Supplementary Note: Sequential edits to a minibinder of ribosomal RNA large subunit methyltransferase H

The target is ribosomal RNA large subunit methyltransferase H from Ruminiclostridium cellulolyticum, an enzyme that methylates the RNA of the large ribosomal subunit.

Target sequence: MKITIAAVGKLKEKYLKEAVSEYSKRLSRFTEIEIIEVDDEYAPDSLSVAQESQVKKKEAERLLKRVKQGSYVVLLDLAGEQTTSSGFSAKLENVMLSGNSHITFIIGGSLGLDQSLIKVADYRLCLSKMTYPHQLARVILMEQIYRAFKIIKNETYHK

The starting design is a 65-residue minibinder.

Starting binder sequence: QSVISRMIDLYDDVMEEFEGVDDDPIFLKMLIKFLSINGEDVGEESKKKRKKLIKRFKEKLKKLQ

The binder lies against the target mainly through its first two helices and the loop joining them. On helix 1, Val3 and Met7 meet target Pro133, Leu10 and Val14 meet target Met130, and Phe18 sits among target Leu127, Ser128, Ile140 and Gln144. In the loop, Glu19 and Gly20 hydrogen-bond to target Arg147 through their backbones, while Asp24 forms a salt bridge with target Arg26. On helix 2, Ile26, Phe27, Met30 and Phe34 cover a largely greasy surface that includes target Tyr15, Ala19, Leu136 and Val139.

Every structure and every outcome below is computed; no experiment has yet tested any of them. Each mutant carries two edits and is compared with the incumbent, the best design so far, which at first is the starting design.

Mutant 1. Carrying glutamate 17 to leucine and phenylalanine 27 to tryptophan, the binder is predicted to be impaired in binding relative to the incumbent, which stays. Glu17, on helix 1, hydrogen-bonds to target Gln82 and Ser128; Leu17 only touches Ser128. On helix 2, Trp27 keeps Phe27's contacts with target Val139, Ile140 and Glu143 but loses a backbone hydrogen bond to Tyr23. A likely factor is that leucine's side chain cannot hydrogen-bond.

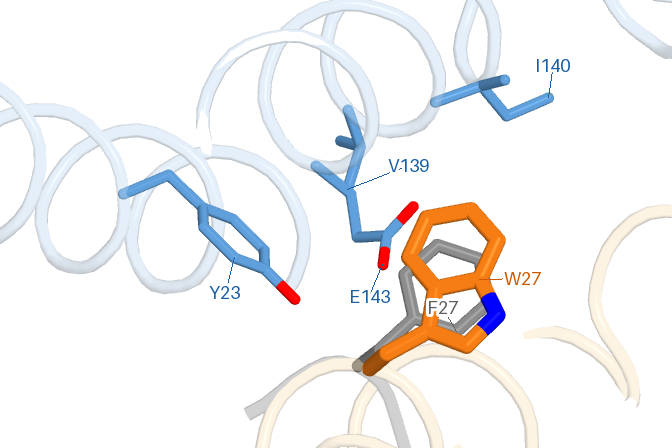
Close-up of phenylalanine 27 to tryptophan, with the old side chain gray, the new one orange and target residues Tyr23, Val139, Ile140 and Glu143 blue. Here and below, any dashes link polar atoms that lie close in one sampled model; only those that persist from model to model count as bonds in the text.

Mutant 2. By the model's reckoning, the variant with aspartate 24 to tyrosine and phenylalanine 34 to tyrosine is a far weaker binder than the incumbent, which is retained. In the incumbent, loop residue Asp24 bonds to target Tyr23 and pairs with target Arg26, though it also lies near the like-charged Glu143. Phe34, on helix 2, packs against target Tyr15, Pro133 and Leu136. The mutant yields no trustworthy pose, so its new contacts cannot be read. Loss of the negative charge facing Arg26 may contribute.

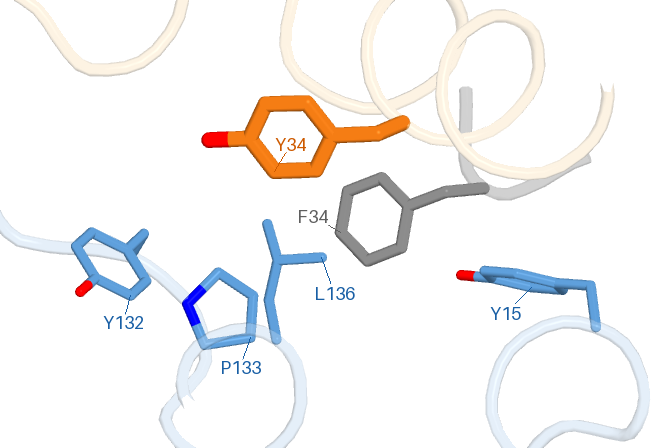
Close-up of phenylalanine 34 to tyrosine, with target residues Tyr15, Tyr132, Pro133 and Leu136.

Mutant 3. Of the two, the incumbent and the variant with methionine 7 to phenylalanine and methionine 30 to glutamate, the better predicted binder is the incumbent, by a wide margin; neither edit is kept. Met7 rests on target Pro133 and Leu136. Met30, on helix 2, is surrounded by target Tyr15, Leu16, Ala19, Leu136 and Val139. The model does not settle on a reliable placement for the mutant. A charged glutamate is probably a poor fit for so greasy a setting, although the edit at 7 is not ruled out as a contributor.

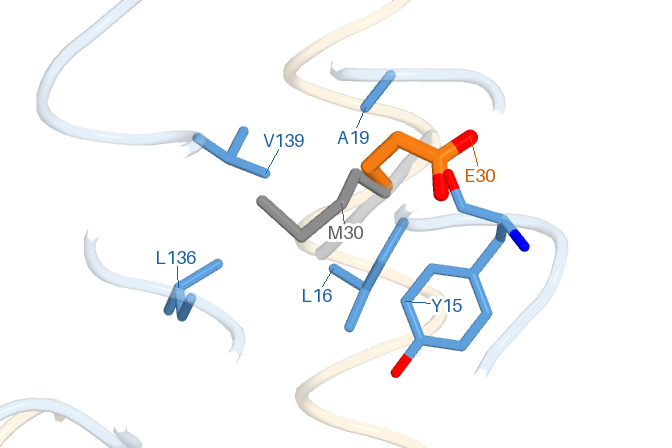
Close-up of methionine 30 to glutamate, with target residues Tyr15, Leu16, Ala19, Leu136 and Val139.

Mutant 4. In the event of leucine 10 to asparagine and lysine 33 to tryptophan, affinity for the target will probably decrease greatly, and the incumbent remains. Leu10 touches target Met130 from helix 1, and Lys33 lies along target Tyr15 from helix 2. With no dependable pose for the mutant, the two edits cannot be separated. One possibility is that tryptophan is too bulky for position 33.

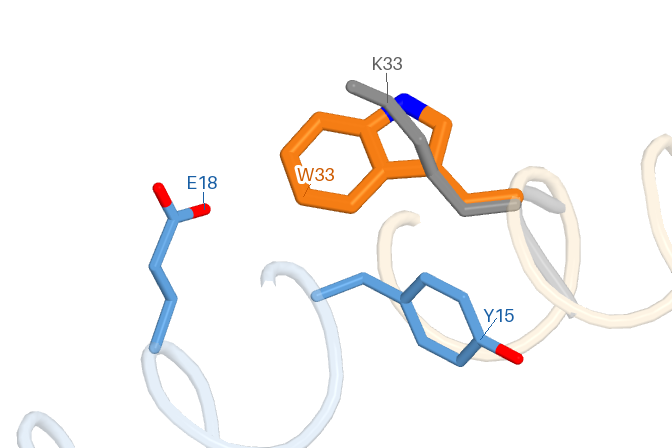
Close-up of lysine 33 to tryptophan, with target residues Tyr15 and Glu18.

Mutant 5. Carrying arginine 6 to leucine and aspartate 24 to methionine, the binder is predicted to be severely impaired in binding relative to the incumbent, which is unchanged. Arg6, on helix 1, makes only slight contact with target Thr131, whereas Asp24 holds target Tyr23 and Arg26. The modelled complex is again too uncertain to show what replaces them. Methionine has no charge to offer Arg26, which may matter more than the change at 6.

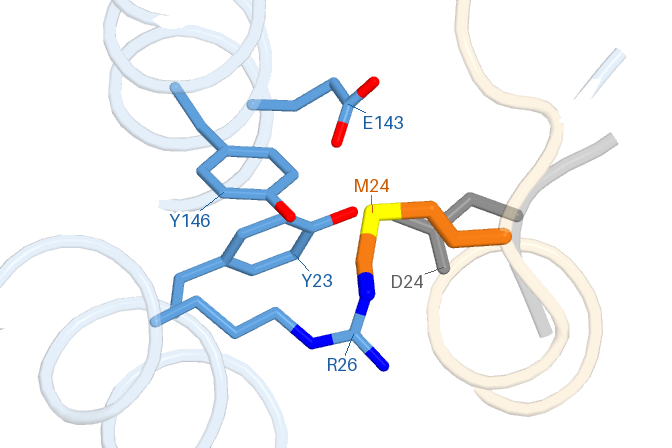
Close-up of aspartate 24 to methionine, with target residues Tyr23, Arg26, Glu143 and Tyr146.

Mutant 6. By the model's reckoning, the variant with aspartate 24 to valine and isoleucine 37 to leucine is a far weaker binder than the incumbent, which stands. Valine, like methionine, cannot supply the charge that Asp24 presents to target Arg26. Ile37, near the end of helix 2, packs on target Tyr15, and leucine there is a close match in size and greasiness. The edit at 24 is therefore the likelier cause, but without a confident pose this remains an inference.

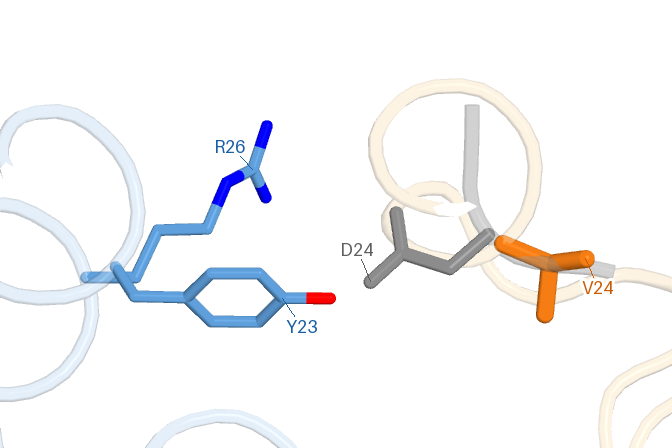
Close-up of aspartate 24 to valine, with target residues Tyr23 and Arg26.

Mutant 7. Of the two, the incumbent and the variant with valine 3 to isoleucine and phenylalanine 34 to methionine, the better predicted binder is the incumbent, which is kept. Val3 packs on target Tyr132 and Pro133; Ile3 merely grazes Tyr15. Met34 keeps Tyr15 but gives up Pro133 and Leu136. Elsewhere, Arg6 reaches Pro133, Asp13 reaches Met130 and Lys33 pairs with target Glu18, while Met7, Val14 and the backbone of Glu19 each lose a contact. The gains apparently do not replace the lost greasy packing.

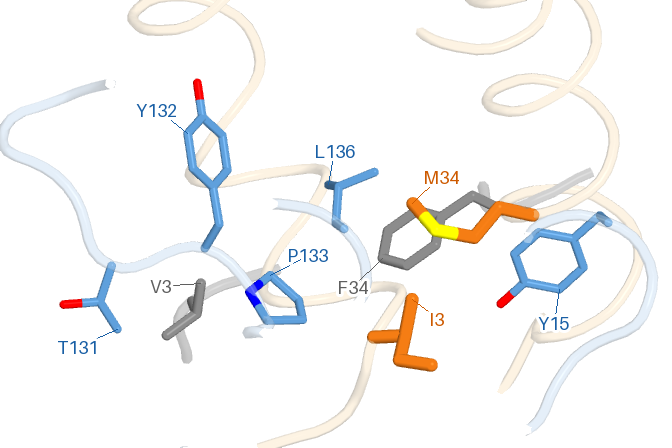
Close-up of valine 3 to isoleucine and phenylalanine 34 to methionine, with target residues Tyr15, Thr131, Tyr132, Pro133 and Leu136.

Mutant 8. In the event of phenylalanine 18 to valine and glutamate 19 to aspartate, affinity for the target will probably decrease, so the incumbent holds. Phe18, at the end of helix 1, packs on target Leu127, Ser128, Ile140 and Gln144; Val18 has no lasting contact. Asp19 lightly touches target Ser85 and Arg147, without the backbone hydrogen bond that Glu19 makes to Arg147. Valine is probably too small to span the space filled by the phenylalanine ring.

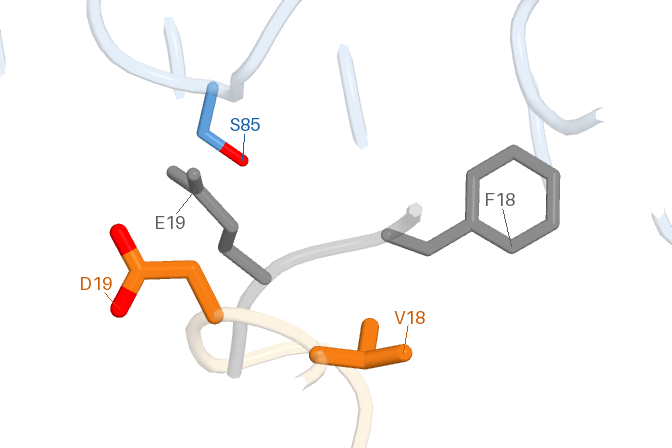
Close-up of phenylalanine 18 to valine and glutamate 19 to aspartate, with the old binder laid onto the new pose and target residue Ser85.

Mutant 9. Carrying glutamate 19 to leucine and isoleucine 54 to valine, the binder is predicted to be impaired in binding relative to the incumbent, which continues. Position 54, on helix 3, has no steady contact with the target before or after. Leu19 loses the backbone hydrogen bond to target Arg147 and finds no lasting partner. Phe18 also lets go of target Leu127 and Ser128, though Asp23 gains a salt bridge with Arg147. The lost contacts near the loop plausibly outweigh that gain.

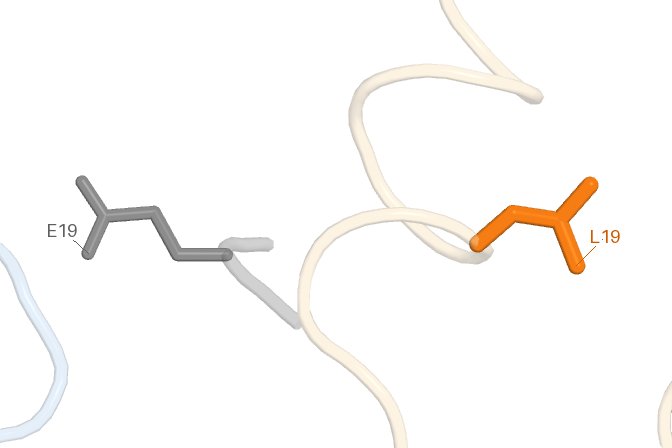
Close-up of glutamate 19 to leucine, with the old binder laid onto the new pose; no target residue is close enough to be drawn.

Mutant 10. By the model's reckoning, the variant with phenylalanine 18 to histidine and isoleucine 26 to valine is about as good a binder as the incumbent, which is not replaced. His18 makes only faint contact with target Tyr132 and Gln144, well short of Phe18's packing. Val26, at the start of helix 2, keeps target Glu22, Tyr23 and Arg26 but drops Ala19. These contacts alone do not explain why so little predicted affinity is lost.

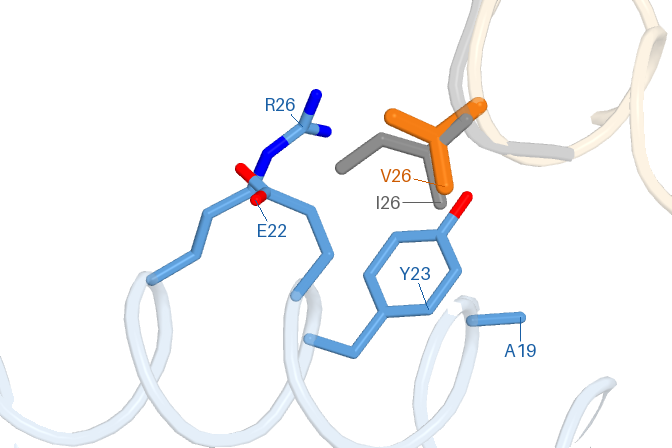
Close-up of isoleucine 26 to valine, with target residues Ala19, Glu22, Tyr23 and Arg26.

Mutant 11. Of the two, the incumbent and the variant with phenylalanine 18 to methionine and phenylalanine 27 to leucine, the better predicted binder is the incumbent, which goes forward. Met18 holds target Leu127 and Gln144 and adds Tyr132, but leaves Ser128 and Ile140. Leu27 keeps the backbone bond to target Tyr23 and the contact with Glu143, yet loses Val139 and Ile140. Val21 also comes away from Glu143. Replacing two aromatic rings probably leaves the greasy patch less well covered.

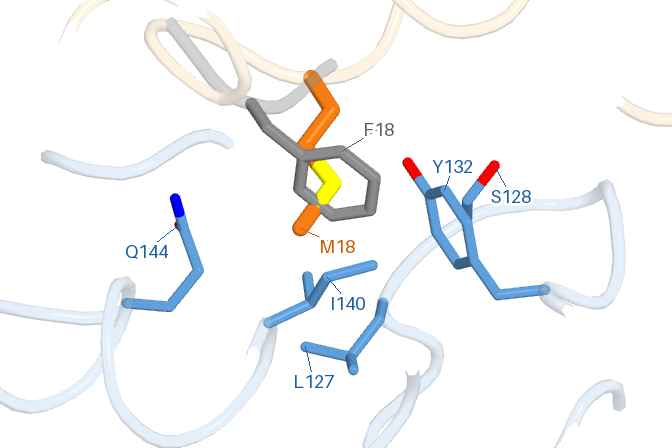
Close-up of phenylalanine 18 to methionine, with target residues Leu127, Ser128, Tyr132, Ile140 and Gln144.

Mutant 12. In the event of valine 14 to phenylalanine and glutamate 19 to glutamine, affinity for the target will probably stay about where it is, and the incumbent is retained. Phe14 keeps target Met130 and adds Tyr132. Gln19 brushes target Thr84, Ser85 and Arg147 but lacks the backbone hydrogen bond to Arg147. The larger greasy contact at 14 may offset the loss at 19.

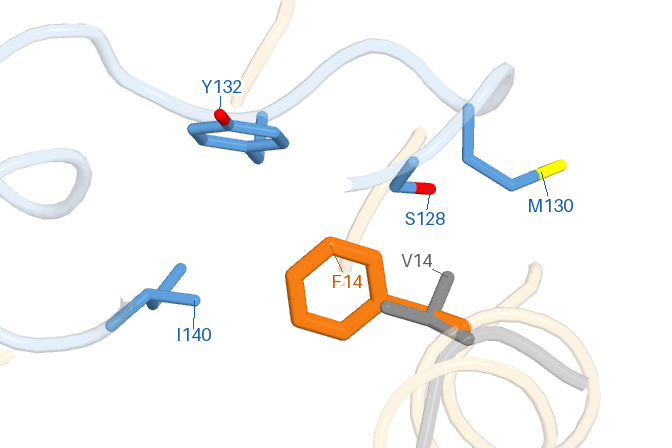
Close-up of valine 14 to phenylalanine, with target residues Ser128, Met130, Tyr132 and Ile140.

Mutant 13. Carrying leucine 10 to phenylalanine and lysine 33 to tryptophan, the binder is predicted to be severely impaired in binding relative to the incumbent, which is left as it was. Leu10 and Lys33 respectively contact target Met130 and Tyr15, and the mutant has no pose firm enough to show their replacements. Tryptophan 33 is common to this mutant and mutant 4, whereas the residue at 10 differs, so the bulk at 33 is the more likely problem.

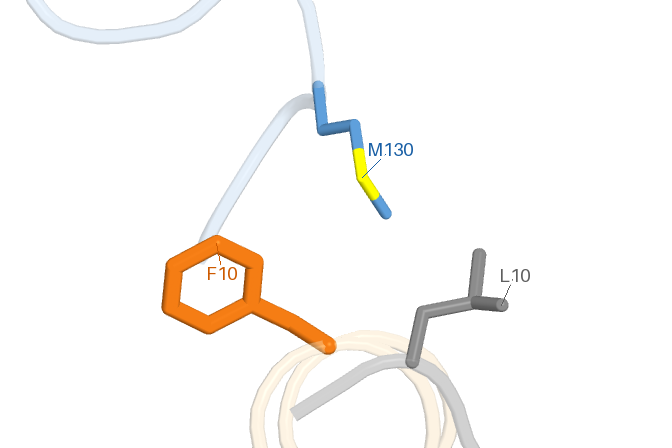
Close-up of leucine 10 to phenylalanine, with the variant laid onto the earlier design's pose and target residue Met130.

Mutant 14. By the model's reckoning, the variant with methionine 7 to aspartate and asparagine 38 to histidine is a weaker binder than the incumbent, which stays in place. Asp7 only skims target Pro133 and loses Leu136. His38, just past helix 2, gains a hydrogen bond to target Tyr15, and Val14 gains Tyr132, but Val3 loses both Tyr132 and Pro133. A charged aspartate is probably a poor substitute for methionine on this greasy surface.

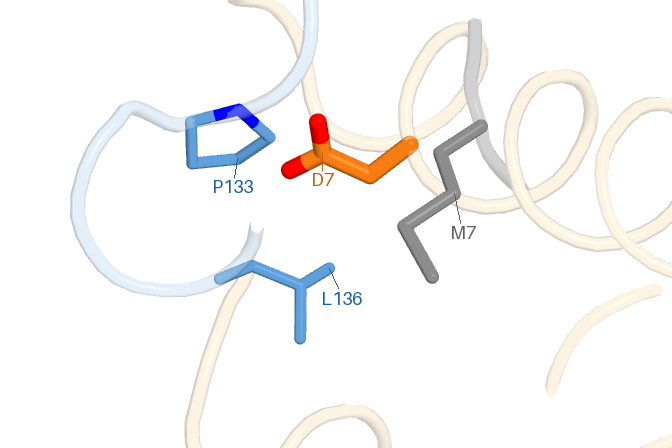
Close-up of methionine 7 to aspartate, with target residues Pro133 and Leu136.

Mutant 15. Of the two, the incumbent and the variant with valine 21 to alanine and isoleucine 26 to valine, the better predicted binder is the variant; it becomes the new incumbent, and both edits carry forward. Ala21, in the loop, still touches target Glu143. Val26 keeps target Ala19, Glu22 and Tyr23 while leaving Arg26. Phe18 gains a backbone hydrogen bond to Gln144, Glu19 gains contact with Thr84, and Asp24 no longer sits close to Glu143. Relief of that like-charge contact may help.

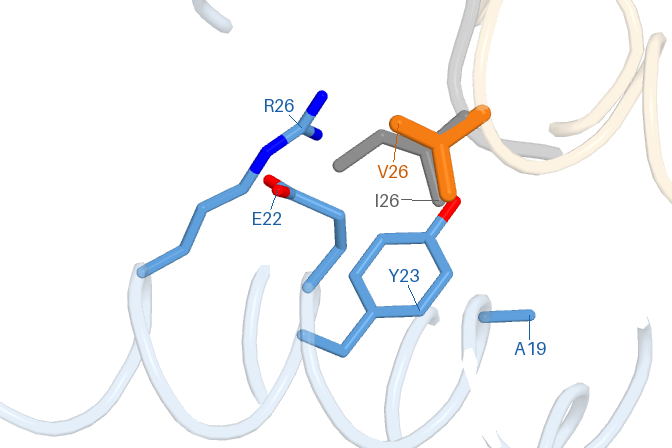
Close-up of isoleucine 26 to valine, with target residues Ala19, Glu22, Tyr23 and Arg26.

Mutant 16. In the event of arginine 6 to lysine and aspartate 23 to serine, affinity for the target will probably stay put, and the incumbent from mutant 15 remains. Lys6 loses Arg6's slight contact with target Thr131. In the loop, the side chain of Ser23 hydrogen-bonds to the backbone of target Lys159, which Asp23 only grazes, and Pro25 gains contact with His158. These modest gains apparently add little.

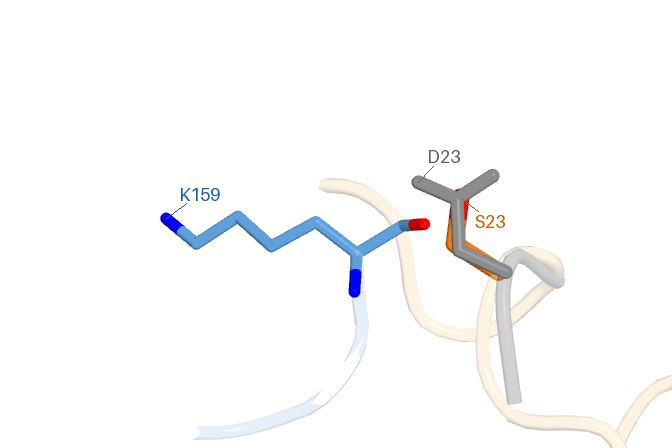
Close-up of aspartate 23 to serine, with target residue Lys159.

Mutant 17. Carrying methionine 7 to phenylalanine and lysine 33 to glutamine, the binder is predicted to be improved in binding relative to the incumbent; it takes over that role with both edits. Phe7 keeps target Pro133 and Leu136 and adds Tyr132. Gln33 still packs on target Tyr15, now without a charge. Glu17 and Glu19 lose their packing on Ser128 and Thr84. The broad aromatic ring at 7 probably suits this greasy patch, though the share owed to each edit is unknown.

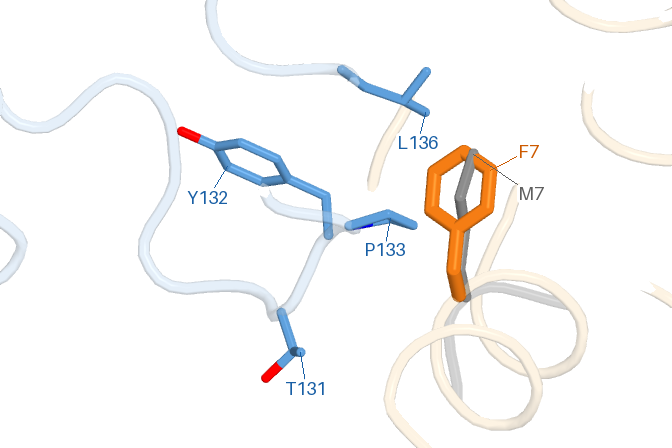
Close-up of methionine 7 to phenylalanine, with target residues Thr131, Tyr132, Pro133 and Leu136.

Mutant 18. By the model's reckoning, the variant with leucine 10 to asparagine and isoleucine 37 to aspartate is a stronger binder than the incumbent and replaces it, both edits included. Asn10 still packs on target Met130. Asp37 loses target Tyr15 and lies near the like-charged Glu13. Phe18 also loses Gln144, while Met30 and Asn38 lose contacts with Tyr15. The contacts do not explain the predicted gain; if anything, they point the other way.

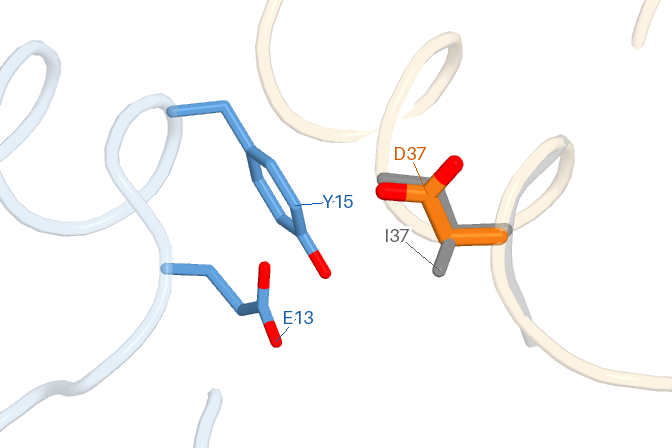
Close-up of isoleucine 37 to aspartate, with target residues Glu13 and Tyr15.

Mutant 18 is the best design overall and is predicted to bind far more strongly than the starting design. It carries Phe7, Asn10, Ala21, Val26, Gln33 and Asp37.

Final binder sequence: QSVISRFIDNYDDVMEEFEGADDDPVFLKMLIQFLSDNGEDVGEESKKKRKKLIKRFKEKLKKLQ

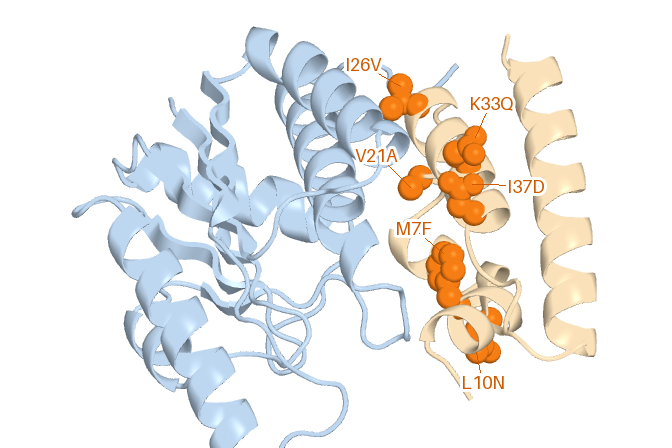
The whole final complex, with the target pale blue, the binder pale orange and the side chains that differ from the start shown as orange spheres.

What this target wants from a binder, as far as the predictions go, is a greasy face bordered by well-placed polar groups. Because every mutant pairs two edits, these lessons remain provisional. On helix 1, position 7 favors a greasy side chain: phenylalanine appears in an improved mutant and aspartate in a weaker one, while phenylalanine's one failure comes alongside glutamate 30. Phenylalanine is also the best-supported choice at 18, although histidine there, paired with valine 26, costs little. On helix 2, the predictions favor phenylalanine at 27 and 34 and methionine at 30, facing target residues such as Tyr15, Leu136, Val139 and Ile140. A charge at 30 is best avoided.

In the loop, aspartate 24 pairs with target Arg26, and all three mutants that replace it are predicted to be far weaker. Glutamate is favored at 17, where it hydrogen-bonds to target Gln82 and Ser128, and at 19, where it reaches Ser85 in the final design; glutamine 19 appears tolerable beside phenylalanine 14. Small residues suit 21 and 26, where alanine and valine arrive together in an improved mutant.

Tryptophan at 33 is best avoided, since both mutants carrying it fare far worse, whereas glutamine is accepted there. Asparagine 10 and aspartate 37 accompany a predicted gain that their contacts leave unexplained, so they are weaker guides for other designs.